# Reading a Nanobody Interface, One Edit at a Time

The target is a DUF4406 domain-containing protein from Candidatus Thorarchaeota.

Target sequence: MKSMKIYVAGPYSGSTLEEIQENVRRAMEAGLKIWKKGHFPYIPHLTHWPDMLARELEIEMDWEDYMNWHAPWVDHCDALFLLAESKGALLEYNRVKKDGKLVFHTLEEIPSVERALTWAQDCISDDI

Starting nanobody, with residues numbered sequentially along the chain: EVQLVESGGGLVQAGGSLRLSCVASGITISGDQMAWYRQPPGNERDWVATIKGSILLYADSVKGRFTVSRDNAKNTLYLQMNSLEPEDTATYYCWDNTKRIWGQGTLVTVSS

In silico complex, binder last:
């Protein structure tokens, strides 16, 4: 089985910074576990840090900006892991489902695979 | 009106085989991401196998022993279970992940 690009969908927003950062931590943990299974995670929650900088620089960013930011990357992924439900996560989930892609609800559903070759491995190995 | 109905469960000795069926009515499962789950007595539901098109995924505990398949003409999902172990004792559920529909379950008991 071939390695997949897997979008990590889950809640981001919270009432406090601590709540937001806990949501980001959970998404990163899921992404690391997907990586250890031989796949390529996309973790949209990592825009937490660009968002912090946008506030510092007084660049206006809203929820729709981030949903639009992630949309092409949702489409680029082979599958979606639904970490937990939220308005944004369900929109992404429904899009991936409509596109006929795999959706995972638990990490144990995701098979472990040997990672597919990357351009970095090709360059290092000189076997191209 | 819309339902998934599992059958084929029963009592079997360790090392034996069973074939579970999940018949869909009121919906068509062709093309859907379908799965089998199982709930051992006193435990939570565990994922067993997934099928979508030609993609087949298996839990580590059942790889090489269980085979998921689909017959689109009969609108039926199958789970062939070979080399059964007492640890396979559970209620087995059919799940349509695309439409988010559970079946009613069929009990499999594996005796030593």
């Amino acid at each position: 089985m071939k390695s997949m690009k897997i979008y990590v969908a889950g809640p981001y927003s919270g009432s406090t910074l601590e709540e937001i950062q806990e949501n980001v931590r959970r998404a990163m943990e899921a992404g690391l576990k997907i990586w250890k299974k031989g796949h390529f995670p996309y973790i949209p929650h990592l825009t937490h840090w660009p968002d912090m900088l946008a506030r510092e620089l007084e660049i206006e960013m809203d929820w729709e900006d981030y949903m639009n930011w992630h949309a092409p990357w949702v489409d680029h992924c082979d599958a979606l892991f639904l970490l937990a439900e939220s308005k944004g996560a369900l929109l992404e989930y429904n899009r991936v489902k409509k596109d006929g892609k795999l959706v995972f609800h638990t990490l144990e559903e995701i098979p472990s695979v040997e990672r597919a070759l990357t351009w970095a491995q090709d360059c290092i190995s000189d076997d191209i | 009106e819309v339902q998934l109905v599992e059958s084929g469960g029963g009592l079997v000795q360790a090392g034996g085989s069973l074939r579970l069926s999940c018949v869909a009515s009121g919906i068509t499962i062709s093309g859907d991401q379908m799965a089998w789950y199982r709930q051992p007595p006193g435990n939570e539901r565990d994922w067993v196998a997934t099928i979508k098109g030609s993609i087949l995924l298996y839990a580590d505990s059942v790889k090489g022993r269980f085979t998921v398949s689909r017959d689109n003409a009969k609108n039926t999902l199958y789970l062939q279970m070979n080399s059964l172990e007492p640890e396979d004792t559970a209620t087995y559920y059919c799940w349509d992940n695309t439409k988010r529909i559970w079946g009613q379950g069929t009990l499999v008991t594996v005796s030593s």

Every structure here is computed, and every effect on binding is an estimate drawn from those models; none has been tested in the laboratory.

## CDR1 and CDR2 near L102

Round 1 begins in CDR1. The binder's Q33 lies against the target's L102, and its side chain hydrogen-bonds to the backbone of V103. The edit is Q33W, which exchanges a mid-sized polar side chain for a large aromatic one. What happens to the interface?

Result: the modelled interface deteriorates, and the starting design remains the incumbent. The model does not settle on a reliable placement for W33, so there are no new contacts to read. A likely reason is that tryptophan's bulk is hard to fit where glutamine sat.

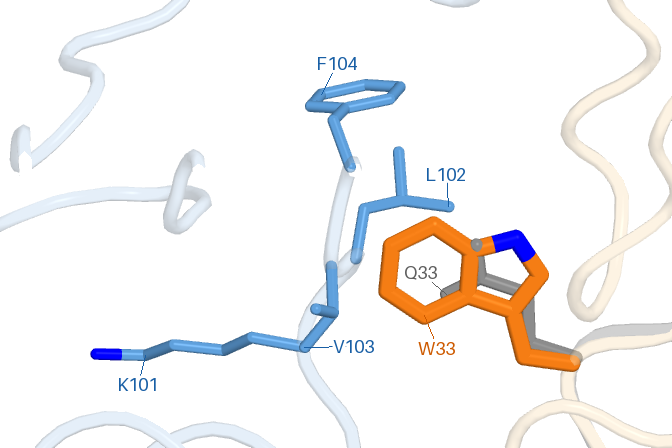
Close-up of Q33W, laid onto the earlier design's pose, with the old side chain in gray, the new one in orange and target residues K101, L102, V103 and F104 in blue. These views use one predicted model apiece and draw its polar contacts as dashes; a bond that most other predictions lack is treated as absent in the text.

Round 2 moves to CDR2. L57 of the binder sits in a greasy patch made by the target's M1, F104 and P111. The edit is L57Y, which brings an aromatic ring and a hydroxyl group. Does the patch accept them?

Result: L57Y is predicted to diminish binding, so L57 stays. The pose is too uncertain to show what Y57 touches. Tyrosine is larger than leucine and carries a polar group, and either feature could suit this hydrophobic patch less well.

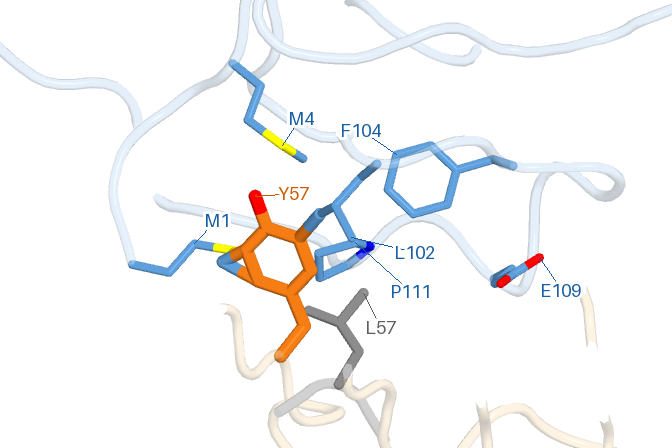
Close-up of L57Y with target residues M1, M4, L102, F104, E109 and P111.

Round 3 returns to Q33, still in contact with L102 and hydrogen-bonded to the backbone of V103. The edit is Q33F: aromatic like tryptophan, but smaller and with no polar atom in its side chain. How does it compare with glutamine?

Result: again the modelled interface deteriorates, and the incumbent is unchanged. F33 has no trustworthy placement either. What phenylalanine and tryptophan share is an aromatic bulk that lacks glutamine's amide, so the loss of that polar group probably matters.

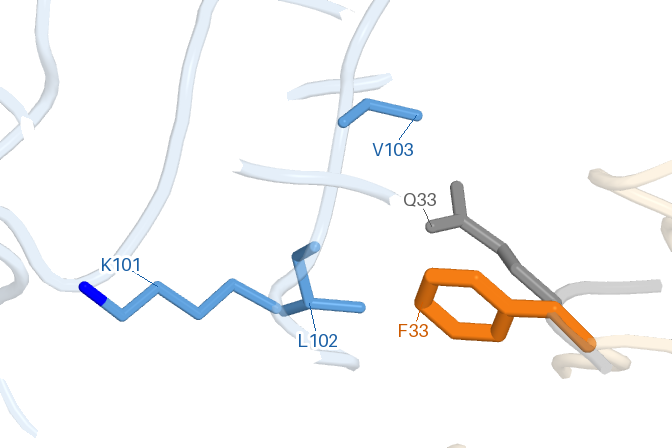
Close-up of Q33F with target residues K101, L102 and V103.

Round 4 concerns T50, a CDR2 residue that makes only marginal contact with the target's E109. The edit is T50R, which puts a long, positively charged side chain near a negatively charged one. Is the attraction of opposite charges enough to change the outcome?

Result: T50R is predicted to diminish binding, and T50 is kept. The model gives no dependable view of R50, so the contacts do not explain the drop. Arginine is much larger than threonine, and its size may outweigh any benefit from its charge.

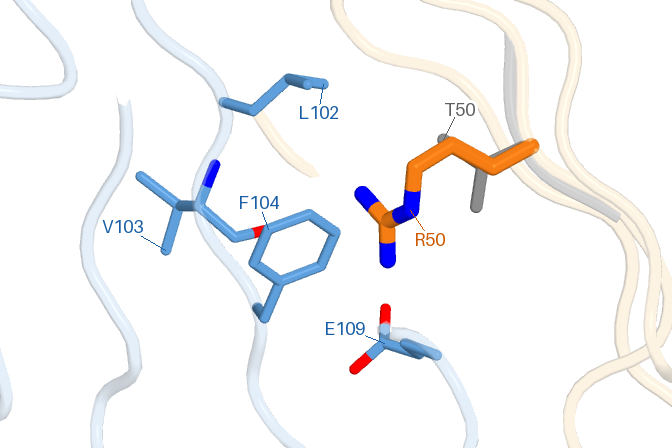
Close-up of T50R, laid onto the earlier design's pose, with target residues L102, V103, F104 and E109.

## CDR3 beside H105, CDR2 beside M1 and L102

Round 5 turns to CDR3. The side chain of N97 hydrogen-bonds to the backbone of the target's V103 and also to H105. The edit is N97I, which replaces a polar amide with a branched hydrocarbon. What is left of the contact?

Result: the modelled interface is about as good as before, and with no gain to carry forward, N97 remains. I97 rests against H105 but makes no hydrogen bonds. Elsewhere, the binder's K52 loses its hydrogen bond to the backbone of G100, and T98 loses its side-chain contact with the target's K97. Hydrophobic contact with H105 may make up for some of the lost polar contact.

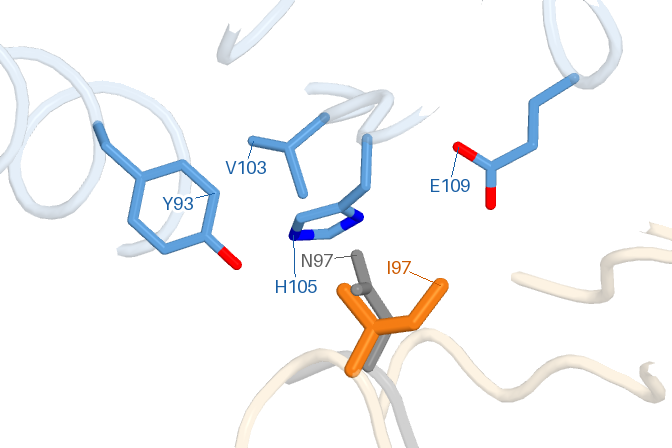
Close-up of N97I with target residues Y93, V103, H105 and E109.

Round 6 goes back to L57 and its neighbours M1, F104 and P111 on the target. The edit is L57K, giving a long side chain that ends in a positive charge. Can it take leucine's place?

Result: it is predicted to diminish binding, and the incumbent keeps L57. K57 cannot be placed with confidence. Burying a charge against mostly hydrophobic neighbours is usually costly, which is a plausible reason here.

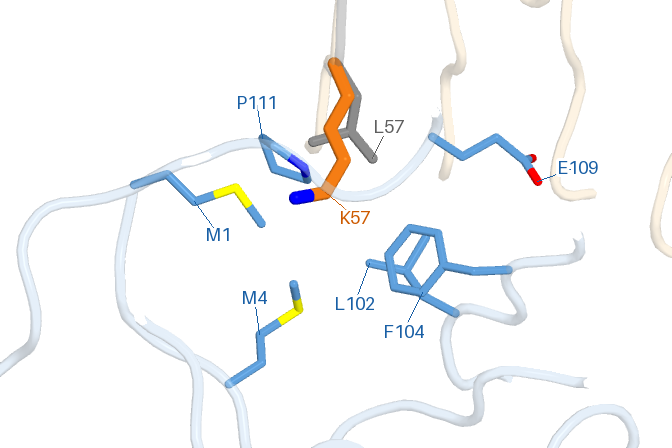
Close-up of L57K, laid onto the earlier design's pose, with target residues M1, M4, L102, F104, E109 and P111.

Round 7 looks at I55, a CDR2 residue pressed against the target's L102. The edit is I55V, among the gentlest available: the side chain stays branched and hydrophobic but loses one carbon. Does so small a change register?

Result: it does, as the modelled interface deteriorates and I55 stays in the incumbent. The model offers no firm position for V55. The shorter side chain probably fills the space beside L102 less completely, though that cannot be checked in the contacts.

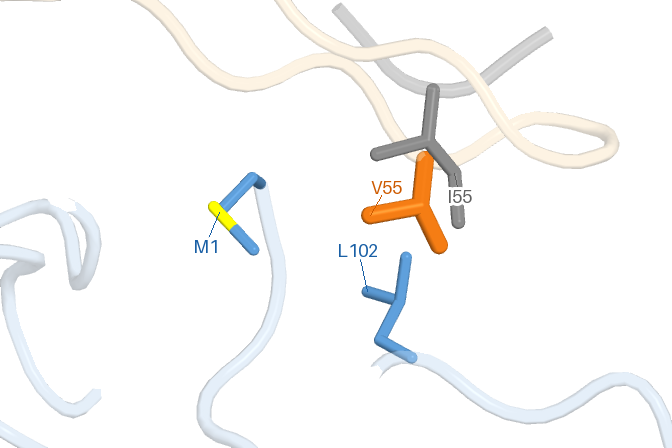
Close-up of I55V with target residues M1 and L102.

Round 8 stays with I55 and its contact with L102. The edit is I55P, which is also hydrophobic, but compact and with a ring that restricts the backbone. How does the loop fare?

Result: I55P is predicted to diminish binding, and the incumbent stands. P55 also lacks a reliable pose. Like valine, proline is smaller than isoleucine, so reduced hydrophobic contact would fit both outcomes.

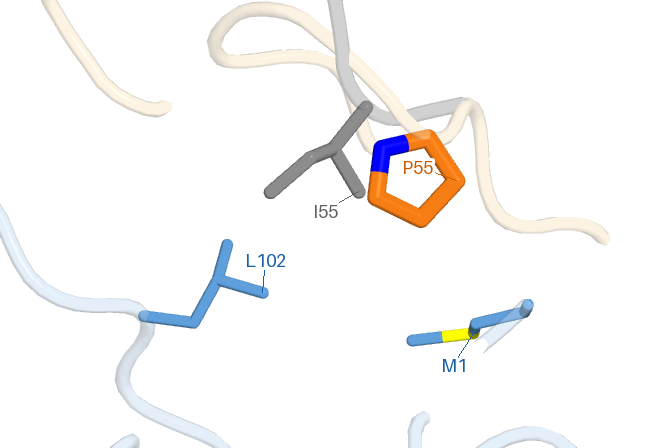
Close-up of I55P with target residues M1 and L102.

## CDR3 beside Y93 and H105, CDR2 beside F104

Round 9 revisits N97, with its hydrogen bonds to H105 and to the backbone of V103. The edit is N97E, which lengthens the side chain and makes it negatively charged. What does the target make of an acid here?

Result: the modelled interface improves, and N97E is carried forward into a new incumbent. E97 hydrogen-bonds to the target's Y93 and H105 and lies against V103 and H105, while T98 loses its side-chain contact with the target's K97. The likely advantage is that the longer acidic side chain can engage two polar partners on the target.

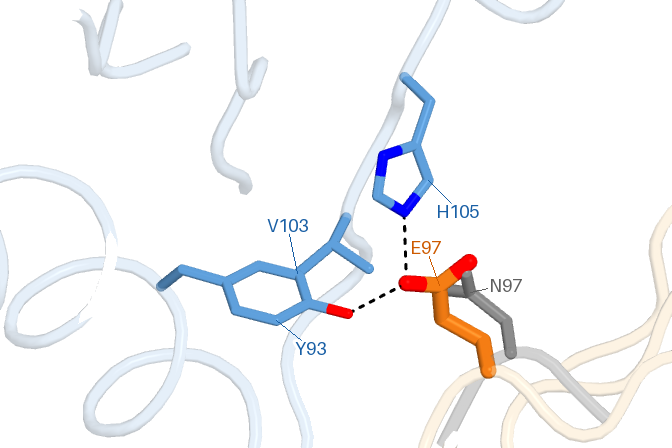
Close-up of N97E with target residues Y93, V103 and H105.

Round 10 tests the same position in the new incumbent. E97 now holds the hydrogen bonds to Y93 and H105 and the contacts with V103 and H105. The edit is E97F, an aromatic side chain of substantial size but without charge or polar atoms. Could stacking against aromatic neighbours replace the hydrogen bonds?

Result: E97F is predicted to diminish binding by a wide margin, and E97 stays. No dependable contacts can be read for F97. Phenylalanine's side chain cannot form the hydrogen bonds that glutamate makes, which probably accounts for part of the loss.

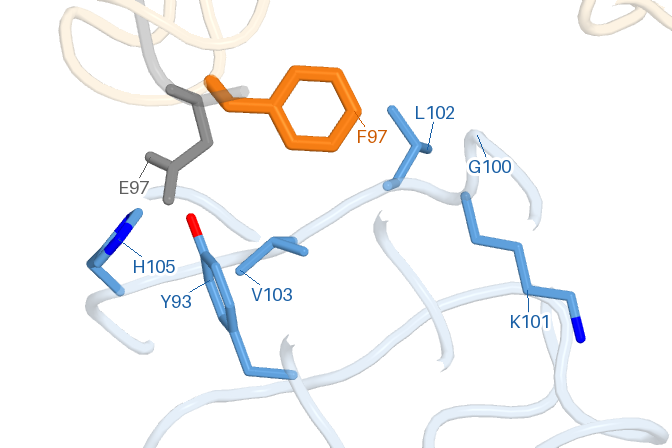
Close-up of E97F with target residues Y93, G100, K101, L102, V103 and H105.

Round 11 brings L57Y to the incumbent that carries E97. L57 still touches M1, F104 and P111. With a different residue in CDR3, does tyrosine fare differently in CDR2?

Result: the modelled interface deteriorates sharply, and L57 is retained. The placement of Y57 is once more unreliable. The same inference applies as before: a larger side chain with a polar group seems poorly matched to this hydrophobic patch.

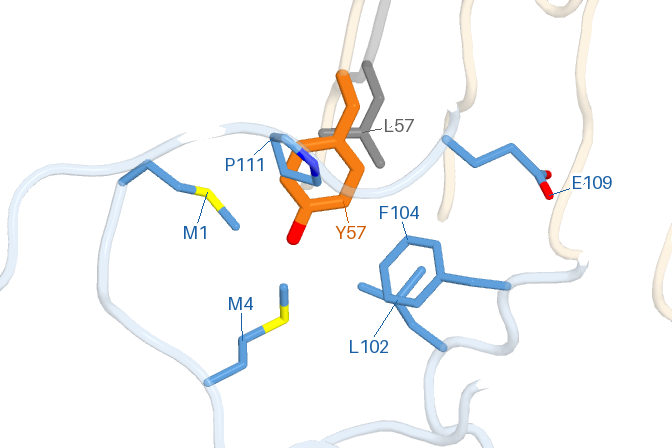
Close-up of L57Y, in the design carrying E97, with target residues M1, M4, L102, F104, E109 and P111.

## CDR3 near K97, CDR2 near G100

Round 12 moves one residue along CDR3. T98 meets the target's K97 through a hydrogen bond from its own backbone, not its side chain. The edit is T98D, which adds a negative charge close to that lysine. How much can one charge do?

Result: T98D is predicted to boost binding by a large margin, and it joins E97 in the incumbent. Yet D98 has only slight contact with the target's K97, while the binder's E97 gains contact with Y93. Attraction between opposite charges is a reasonable explanation, but the contacts alone do not account for so large a gain.

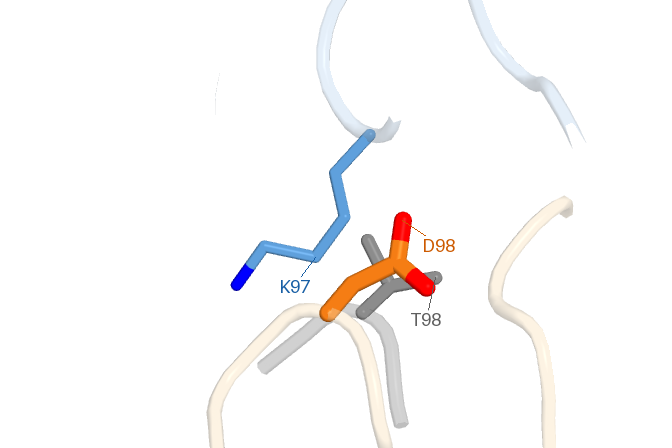
Close-up of T98D with target residue K97.

Round 13 examines K52 in CDR2. Its side chain hydrogen-bonds to the backbone of the target's G100 and lies along G100 and L102. The edit is K52V, which removes both the length and the charge. Does the interface depend on them?

Result: there is little predicted change either way, so K52 stays. V52 keeps only a faint contact with L102. In exchange, three binder residues pick up contacts with the target's K97: Q33 through a hydrogen bond, and E97 and D98 by lying against it. These gains may offset what the shorter, uncharged side chain gives up.

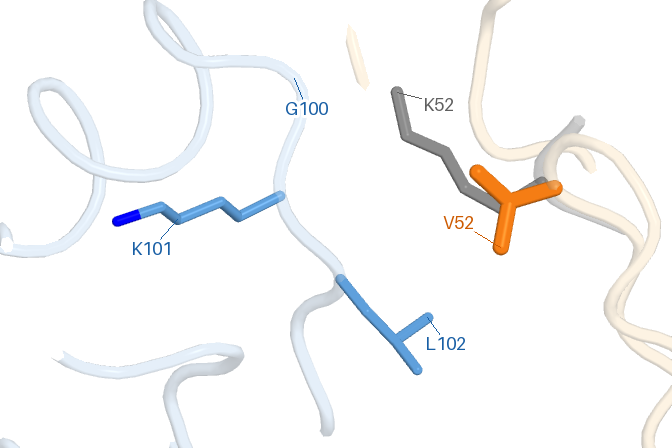
Close-up of K52V with target residues G100, K101 and L102.

Round 14 takes up R100 in CDR3, which forms a salt bridge with the target's E85 and rests against Y93. The edit is R100K, which keeps the positive charge on a differently shaped side chain. Is the charge what counts?

Result: the modelled interface holds roughly level, and R100 remains. K100 still touches Y93 but has no salt bridge with E85. Elsewhere, Q33 gains a hydrogen bond and D98 a salt bridge, both with the target's K97, while E97 loses its contact with Y93. The new contacts around K97 may compensate for the lost one at E85.

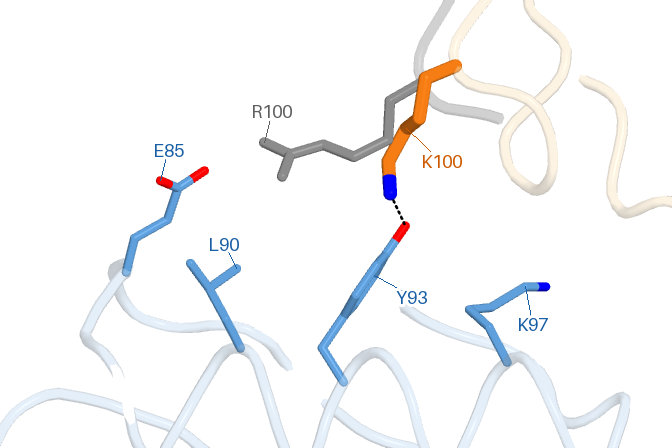
Close-up of R100K with target residues E85, L90, Y93 and K97.

Round 15 returns to D98, which makes only light contact with the target's K97. The edit is D98Q, a longer side chain that is polar but neutral. Will polarity do the work of charge?

Result: D98Q is predicted to diminish binding severely, and the incumbent keeps D98. Q98 has no reliable pose. Losing the negative charge near a lysine is the likeliest reason, and it agrees with the gain seen when aspartate replaced neutral threonine.

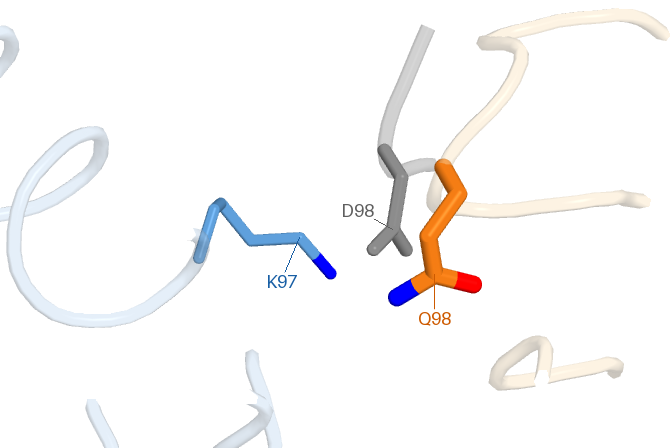
Close-up of D98Q with target residue K97.

Round 16 again concerns R100, with its salt bridge to E85 and its contact with Y93. The edit is R100S, which is small, polar and uncharged. What happens when the salt bridge is given up altogether?

Result: the modelled interface improves, and R100S is carried forward. S100 hydrogen-bonds to the target's K97. The binder's K52 gains contact with K101, while L57 loses contact with F104. One plausible reason is that serine removes a positive charge from the neighbourhood of the target's K97, something lysine at this position could not do.

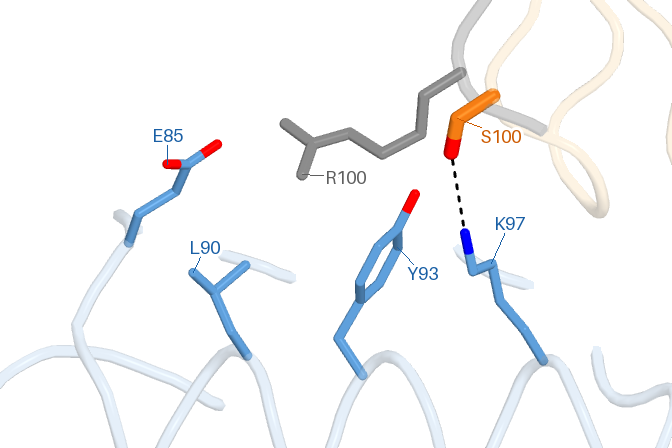
Close-up of R100S with target residues E85, L90, Y93 and K97.

## The resulting design

The best design overall carries N97E + T98D + R100S, and its modelled interface is far better than that of the starting nanobody.

Final nanobody sequence: EVQLVESGGGLVQAGGSLRLSCVASGITISGDQMAWYRQPPGNERDWVATIKGSILLYADSVKGRFTVSRDNAKNTLYLQMNSLEPEDTATYYCWDEDKSIWGQGTLVTVSS

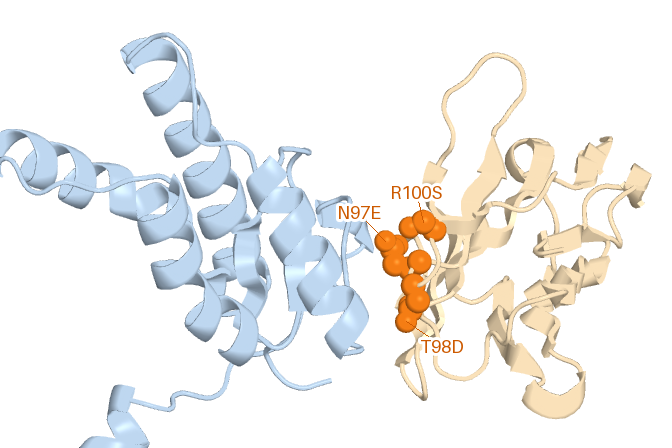
The whole final complex, with the target in pale blue, the binder in pale orange and the side chains that differ from the start shown as orange spheres.

## What this target wants from a binder

The predictions favor a CDR3 that presents acid to the target's Y93, K97 and H105. At position 97, glutamate is the preferred choice: it hydrogen-bonds to Y93 and H105, whereas isoleucine merely matches the original asparagine and phenylalanine does far worse than glutamate. At position 98, aspartate is favored over both neutral residues tried, threonine and glutamine, although its modelled contact is slight. At position 100, a small polar serine is predicted to beat arginine, while lysine only equals it; a salt bridge to E85 therefore seems dispensable.

CDR1 and CDR2 call for restraint. Q33 suits its place beside L102 and V103, and large aromatic side chains there are best avoided. I55 should keep its full hydrophobic size, since valine and proline both do worse. L57 belongs among hydrophobic neighbours, where tyrosine and lysine are unfavorable, and arginine at position 50 is also best avoided. K52 reaches G100, but valine does about as well, so that position looks more tolerant.

The framework residues Y37 and W47 contact E108 and E109 in the final model. Neither was varied, so their importance remains an open question.